# Nanobody substitutions against a dihydroorotate dehydrogenase electron transfer subunit

The target is the electron transfer subunit of dihydroorotate dehydrogenase from Eubacteriales, possibly a single domain of that protein.

Target sequence: MRKTIFTLERTRQLAGDVWELTLAGDTSAVTAPGQFVNLELPGKFLRRPISVCGWDGGSLTLLVKEAGAGTRELVRLPEGTKLDTLTGLGNGFDVSAAPEGAVLVGGGIGIAPLYGLAKRMLEAGRKPAAVLGFRSGEDAFYLEEFAALGLELRPASEDGSLGTKGFVTDALKNLPDCRYVLACGPAPMLRAV

The site of interest takes in the strand from Arg12 to Ala15, the helical turns and loops between Ser136 and Ala147, a strand bearing Leu153 and Pro155, and the loop from Asp159 to Gly163. The binder is a nanobody of 124 residues, numbered sequentially rather than by an antibody scheme.

Starting sequence: QVQLQESGGGLVQAGGSLRLSCAASGRTLSNYASGWFRQAPGKEREFVAAIRAIVDITYDADSVKGRFAISRDNAKNTVYLQMNSLKPEDTAVYYCAASNSTGGLRSEEIYNYWGQGTQVTVSS

Predicted complex (target, then binder):
Amino acid sequence: MRKTIFTLERTRQLAGDVWELTLAGDTSAVTAPGQFVNLELPGKFLRRPISVCGWDGGSLTLLVKEAGAGTRELVRLPEGTKLDTLTGLGNGFDVSAAPEGAVLVGGGIGIAPLYGLAKRMLEAGRKPAAVLGFRSGEDAFYLEEFAALGLELRPASEDGSLGTKGFVTDALKNLPDCRYVLACGPAPMLRAV
Amino acid sequence: QVQLQESGGGLVQAGGSLRLSCAASGRTLSNYASGWFRQAPGKEREFVAAIRAIVDITYDADSVKGRFAISRDNAKNTVYLQMNSLKPEDTAVYYCAASNSTGGLRSEEIYNYWGQGTQVTVSS
Repeated sequence: MRKTIFTLERTRQLAGDVWELTLAGDTSAVTAPGQFVNLELPGKFLRRPISVCGWDGGSLTLLVKEAGAGTRELVRLPEGTKLDTLTGLGNGFDVSAAPEGAVLVGGGIGIAPLYGLAKRMLEAGRKPAAVLGFRSGEDAFYLEEFAALGLELRPASEDGSLGTKGFVTDALKNLPDCRYVLACGPAPMLRAV
Repeated sequence: QVQLQESGGGLVQAGGSLRLSCAASGRTLSNYASGWFRQAPGKEREFVAAIRAIVDITYDADSVKGRFAISRDNAKNTVYLQMNSLKPEDTAVYYCAASNSTGGLRSEEIYNYWGQGTQVTVSS
């Protein structure tokens, strides 16, 4: 656990209410995919933990969904803003426990920690598949980033405008020999998986 | 930095077709979302179409749906707007734009790079 100053270097919009933030600072306390951070804005503390999407060499990537006044303020901060950041929170995923051919199932902001896990699995020589569920293709985010990893990617949308029409479970039916599933997302998705 | 140059505008009869081109230099467009916007005299600039980076997800304004199609040729570092069944109300300056973002592509605020525009005039 480490509290230190990060500099907000880049903000970009991924979907209507989802943003990617890139922070520069001391990432040495981030040790596993699926860990999270707490942020302190100028003049206030954000209570909502934010999952680590990725980290490397002093760069920290977070995906932030606008859910209230604090997160709306966060995604509108100018580049260069200093943010006191608590890192090294949570146990994260045990990458060694995820076998070859594991299927990562993500919905909503739960896609963020699964991206970090997928990268670490690939670095360890294990290739996962990813099933990402959205309400519509217009709401979809991080598809480009997952595609660039080169893994099997199956998007699903409830309205059928992207990938498999339906829930993530419908897209899972099209994957051969699915023996290990790791899911991250909203409770209705987790109940269905 | 990416620099954008539109071409292919001109005068066309109603019902006709044009293809606009947006050539990029400095950086490849394959890593950027690309969009087309237009501005008629006395009106605000409005969204026409966009295409995401890497994935082939496109967005169209309702006013052009079924008539215009955005596409990309990565080998030529160029984005196109195919404009069919043109109407006099399509008369405007058309601008090409690019962004690092993948969401909010209908809003001009997320686009970081803009071309100078090309005039399209549709006569009745």

All structures and binding effects here are computed, not measured. Each round makes one or more substitutions in the current lead, the best design so far, and compares the two. Substitutions always refer to the binder. The first lead is the starting nanobody, for which no reliable binding pose is predicted.

Round 1. I54R, in CDR2, leaves computed binding about level. A branched hydrophobic side chain becomes a long, positive one, but neither version settles into a dependable position on the target, so there are no contacts to compare. The starting design remains the lead.

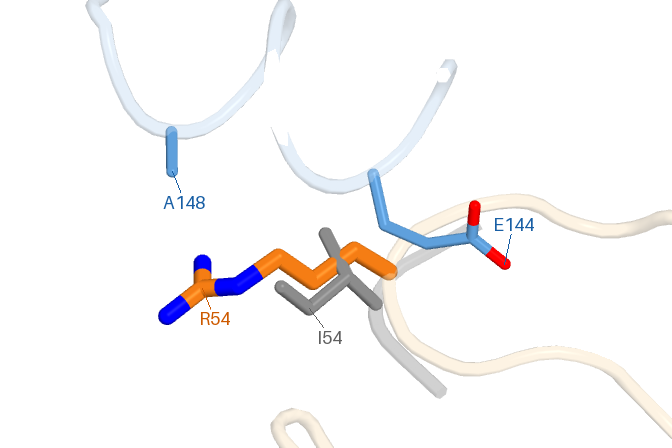
I54R near target Glu144 and Ala148, with the old side chain in gray, the new one in orange and target residues in blue. Only one of the repeated predictions is pictured each time, with dashes for its possible hydrogen bonds; a bond that most other predictions lack is treated as absent in the text.

Round 2. With R52G+I54L+S101Y, computed binding goes down. CDR2 loses an arginine side chain and has its isoleucine reshaped to leucine, while CDR3 gains an aromatic ring. The placement is still uncertain, so contacts cannot explain the decline, and all three are dropped.

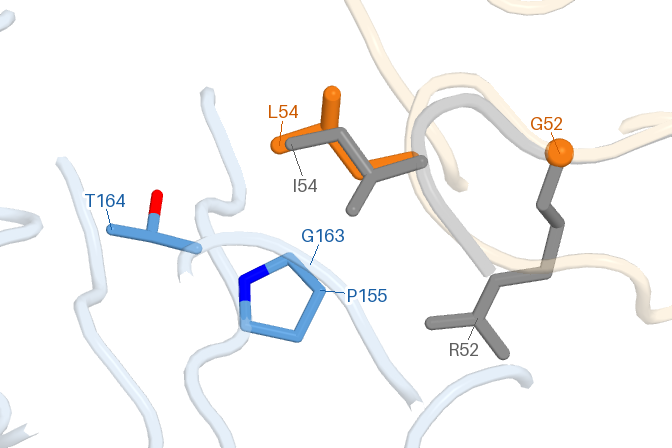
R52G and I54L with target Pro155, Gly163 and Thr164, the old binder laid onto the new pose.

Round 3. R52Y+I54S+T102K is predicted to be damaging. It puts an aromatic and a small polar residue in CDR2 and a positive charge in CDR3. No trustworthy pose emerges, and the loss cannot be assigned to any one of them. The lead is unchanged.

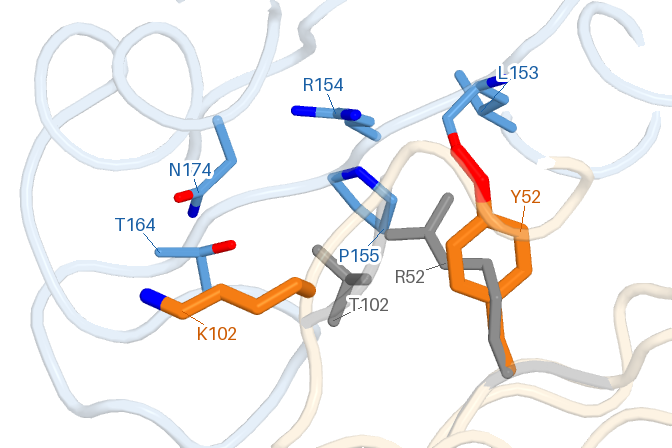
T102K and R52Y with target Leu153, Arg154, Pro155, Thr164 and Asn174, the old binder laid onto the new pose.

Round 4. T102K alone sends computed binding down. The lysine in CDR3 may therefore account for some of the previous round's loss, although without a settled pose the structural cause is unknown. Thr102 stays.

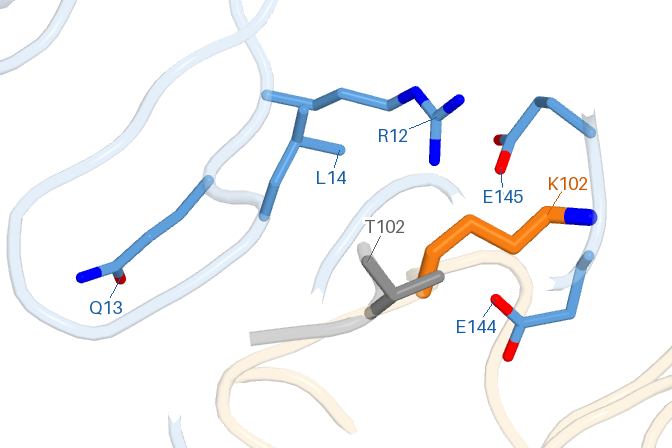
T102K with target Arg12, Gln13, Leu14, Glu144 and Glu145.

Round 5. With R52Y+G103H+G104R, the modelled interface improves, and the nanobody takes up a well-defined pose for the first time. In CDR2, Tyr52 lies against target Leu143, Glu144 and Leu162. In CDR3, His103 rests on target Leu14 and Phe141 and hydrogen-bonds to the backbone of Tyr142, while Arg104 runs along target Gln13, Leu14 and Ala15.

A tyrosine ring plausibly suits two leucines better than a charged arginine does, and the new CDR3 side chains offer surface that glycines lack. Still, R52Y was also part of the unsuccessful set in round 3, so the credit belongs to the combination. All three enter the lead.

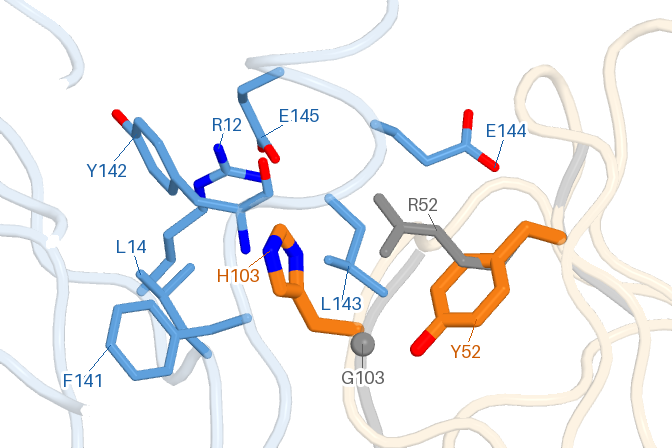
G103H and R52Y with target Arg12, Leu14 and Phe141 through Glu145, the old binder laid onto the new pose.

Round 6. I54N+V55L+R106K is predicted to be tolerated, with no clear gain. In CDR2, Asn54 keeps the backbone hydrogen bond to target Glu144 and replaces isoleucine's packing with a further hydrogen bond. Val55 only grazes target Glu144, Ala147 and Leu153, whereas the longer Leu55 settles against them and Leu143. In CDR3, Lys106 touches target Glu138, as arginine does, and forms a salt bridge with it. Binder His103 also gains a hydrogen bond to target Glu145.

The added contacts bring no predicted benefit, perhaps because polar groups must give up bonds to water to make new ones. The current lead stays.

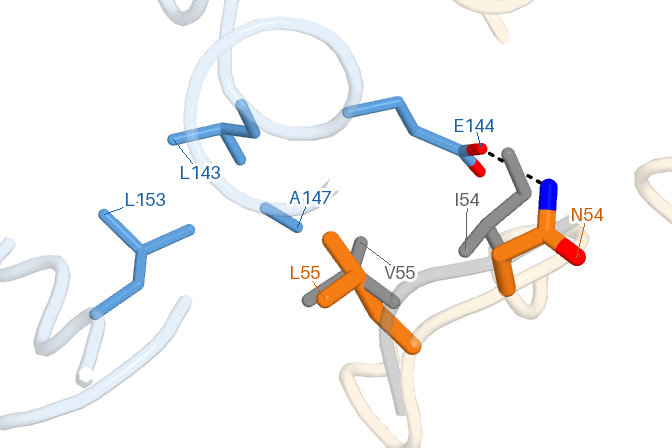
V55L and I54N with target Leu143, Glu144, Ala147 and Leu153.

Round 7. Y59E makes the modelled interface deteriorate sharply. Tyr59, in CDR2, sits against target Gly137, Glu138 and Ser161 and hydrogen-bonds to the Glu138 backbone. With glutamate there, the defined pose is lost. The likely reasons are the missing ring and a negative charge brought close to an acidic target residue. As a single substitution, this points directly to the importance of Tyr59, which is retained.

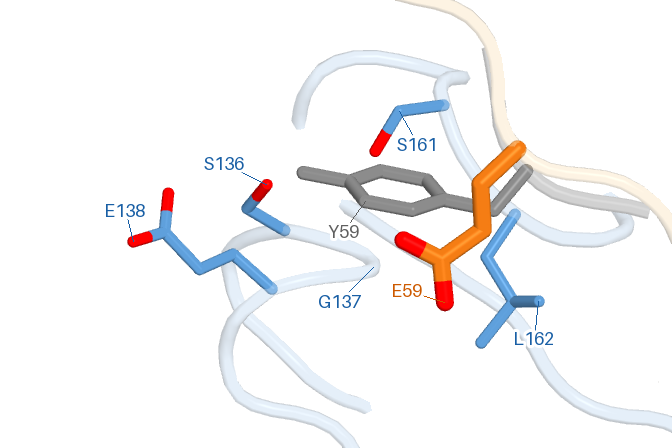
Y59E with target Ser136, Gly137, Glu138, Ser161 and Leu162.

Round 8. Computed binding goes up with S101E, in CDR3. Serine makes no lasting contact here, and glutamate only brushes target Arg12. Attraction between opposite charges is a reasonable explanation, but no salt bridge is seen, so it remains an inference. Unlike the glutamate of round 7, this one lies near a basic residue, and it joins the lead.

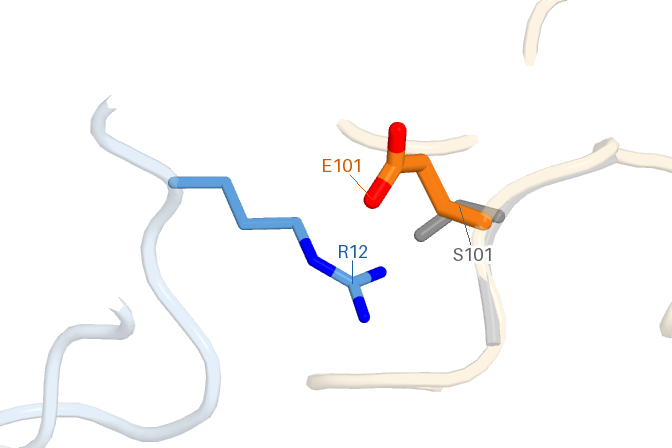
S101E with target Arg12.

Round 9. Y52Q+I57H+H103Y is predicted to be severely damaging, and the nanobody can no longer be placed with confidence. In the lead, Tyr52 covers target Leu143 and Leu162, while Ile57, also in CDR2, leans on target Pro155 and Leu162. Glutamine and histidine are more polar partners for that hydrophobic surface. Tyrosine at 103 may be too long to preserve histidine's bond to the target Tyr142 backbone. Any of these could be responsible, and none is kept.

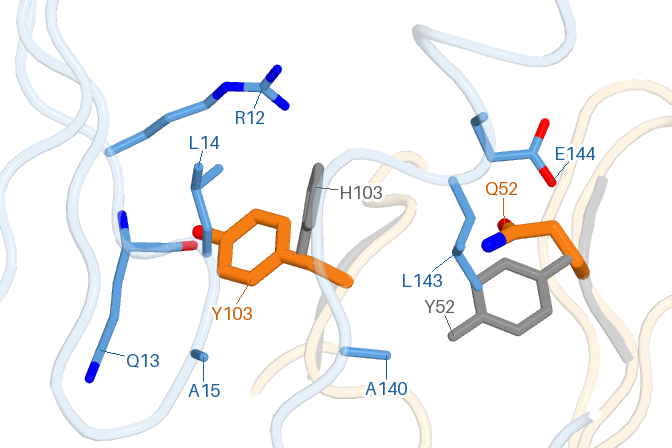
H103Y and Y52Q with target Arg12 through Ala15, Ala140, Leu143 and Glu144, the variant laid onto the earlier design's pose.

Round 10. Computed binding falls steeply with Y52P+I57P+T102N, again leaving no reliable pose. The prolines remove the side chains that meet target Leu162, and their rigid rings may distort CDR2. Asparagine replaces the CDR3 threonine that rests on target Glu144. The individual effects cannot be separated, and the lead stands.

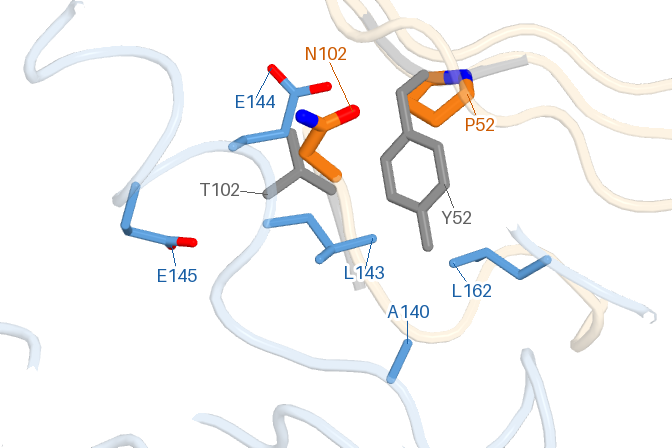
T102N and Y52P with target Ala140, Leu143, Glu144, Glu145 and Leu162, the variant laid onto the earlier design's pose.

Round 11. Under Y52R+A53P+R104E, the modelled interface deteriorates badly and the pose becomes uncertain. Arginine returns a charge to the spot where Tyr52 meets the target leucines. Ala53, in CDR2, hydrogen-bonds to target Glu144 through its backbone, and proline has no amide hydrogen to donate. R104E shortens the side chain lying along target Gln13 to Ala15 and reverses its charge. The set is discarded. Every variant that removes Tyr52 has lost the pose, though each carries other substitutions too.

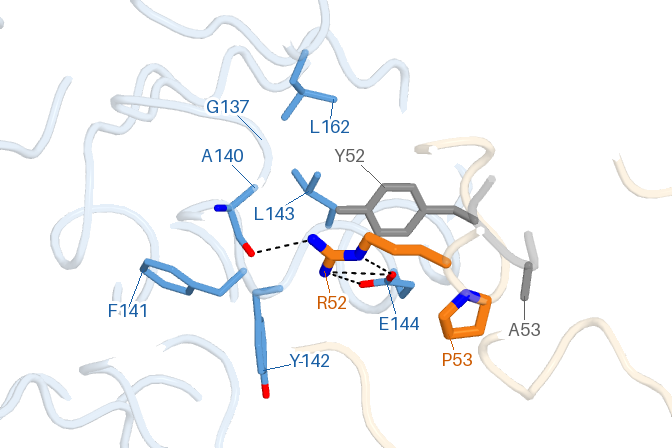
Y52R and A53P with target Gly137, Ala140 through Glu144, and Leu162.

Round 12. I54R+V55I+S107H is predicted to be advantageous. Arg54 keeps the backbone hydrogen bond to target Glu144 and trades packing for a salt bridge with it. Val55, which in the current lead's model makes a backbone hydrogen bond to Glu144, becomes an isoleucine nestled against target Leu143 and Ala147. Position 107, in CDR3, has no persistent contact as either residue. Elsewhere, a salt bridge that the lead's Arg106 now makes with target Glu138 disappears.

Charge pairing and hydrophobic contact may both help, but neither is isolated, and fuller packing at 55 came with no net gain in round 6. I54R made little difference in round 1, when there was no defined pose to support it. All three are carried forward.

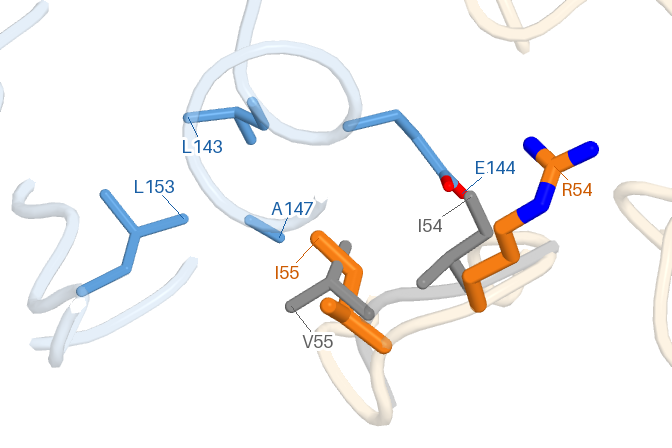
V55I and I54R with target Leu143, Glu144, Ala147 and Leu153.

Round 13. T102K, now tried in a lead with a defined pose, is again predicted to be damaging. Threonine and lysine both lie against target Glu144, and lysine forms no salt bridge despite its complementary charge. The contacts do not explain the loss, but it agrees with round 4. Thr102 is kept.

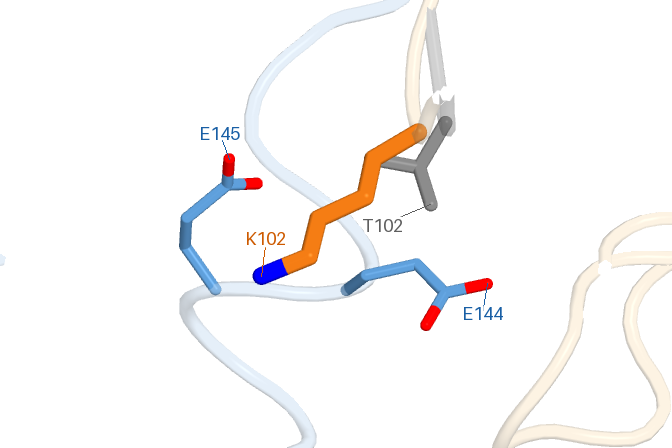
T102K with target Glu144 and Glu145.

Round 14. The modelled interface improves with R106G, in CDR3. Arginine rests against target Glu138, whereas glycine makes no sustained contact. Binder Tyr59 and His107, however, each gain a hydrogen bond to Glu138. Removing the long side chain may free that glutamate for other partners, or glycine may let the loop adjust. Both readings fit round 6, where a set with the similarly long lysine gave no gain. Gly106 enters the lead.

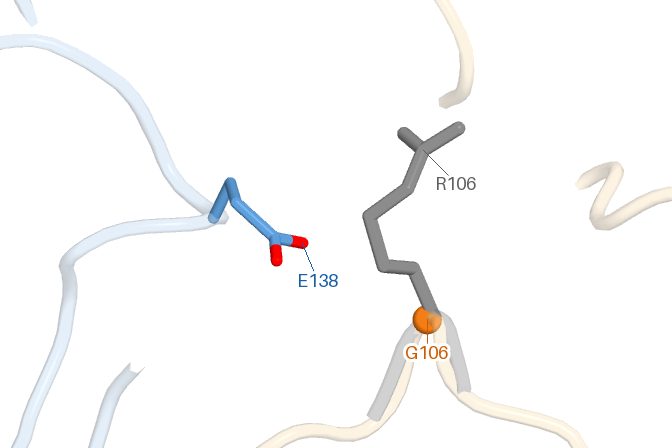
R106G with target Glu138.

Round 15. E108S, in CDR3, leaves computed binding essentially unchanged. Neither side chain holds a contact with the target, which probably explains why removing the charge matters so little. The lead keeps Glu108.

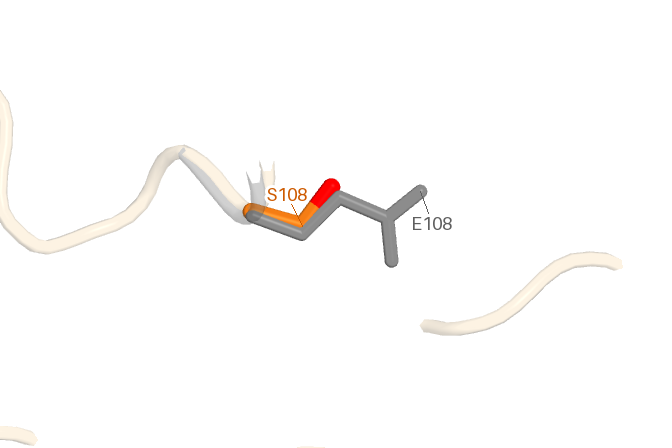
E108S, with no target residue close enough to be drawn.

Round 16. T28S is predicted to be tolerated, without benefit. It removes a methyl group from a CDR1 position that engages the target in neither form, and it is not adopted.

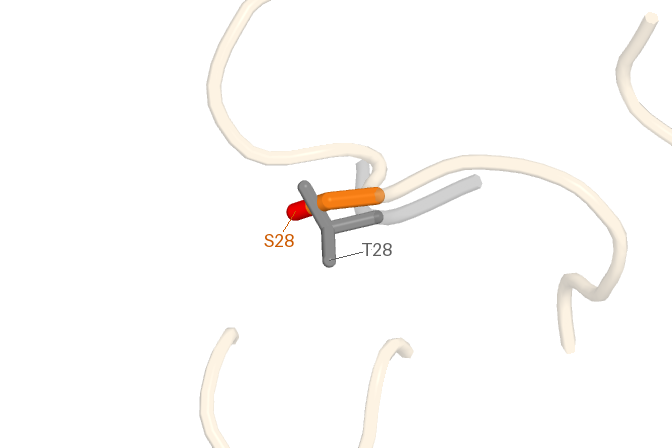
T28S, with no target residue near enough to show.

The best design is the lead from round 14, carrying R52Y+I54R+V55I+S101E+G103H+G104R+R106G+S107H. Its computed binding is far better than that of the starting nanobody, and its interface is modelled with confidence.

Final sequence: QVQLQESGGGLVQAGGSLRLSCAASGRTLSNYASGWFRQAPGKEREFVAAIYARIDITYDADSVKGRFAISRDNAKNTVYLQMNSLKPEDTAVYYCAASNETHRLGHEEIYNYWGQGTQVTVSS

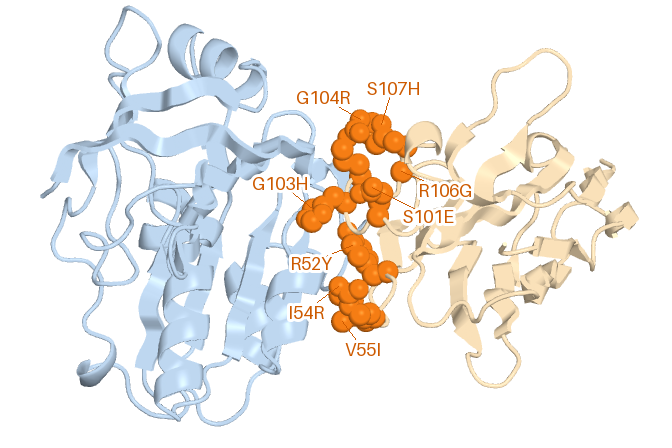
The final complex, with the target in pale blue, the binder in pale orange and side chains that differ from the start as orange spheres.

Against this target, the predictions favor a CDR2 that covers the hydrophobic surface of target Leu143, Pro155 and Leu162, with an aromatic ring at 52 and aliphatic side chains at 55 and 57. The binder backbone at 53 and 54 should stay free to hydrogen-bond to target Glu144. Arginine suits 54, although its salt bridge does not persist in the final model. The clearest single requirement is Tyr59, set against target Gly137, Glu138 and Ser161.

In CDR3, they favor threonine at 102 against target Glu144, histidine at 103 against Leu14, Phe141 and the Tyr142 backbone, and arginine at 104 along Gln13 to Ala15. Glycine at 106 goes with a His107 hydrogen bond to target Glu138. Glutamate is preferred to serine at 101, though it has no firm contact in the final model. The framework also takes part: Asp60 bonds backbone to backbone with target Ser161, and Lys65 bonds to the backbone of target Asp159. Binder Asp62 lies near that same aspartate, a possible repulsion that is left untested.

The predictions argue against glutamate at 59 and lysine at 102. On evidence from combined substitutions only, they also discourage prolines at 52, 53 and 57, more polar residues at 52 and 57, tyrosine at 103 and glutamate at 104. The substitutions at 28 and 108, which make no steady contact, offer no predicted gain.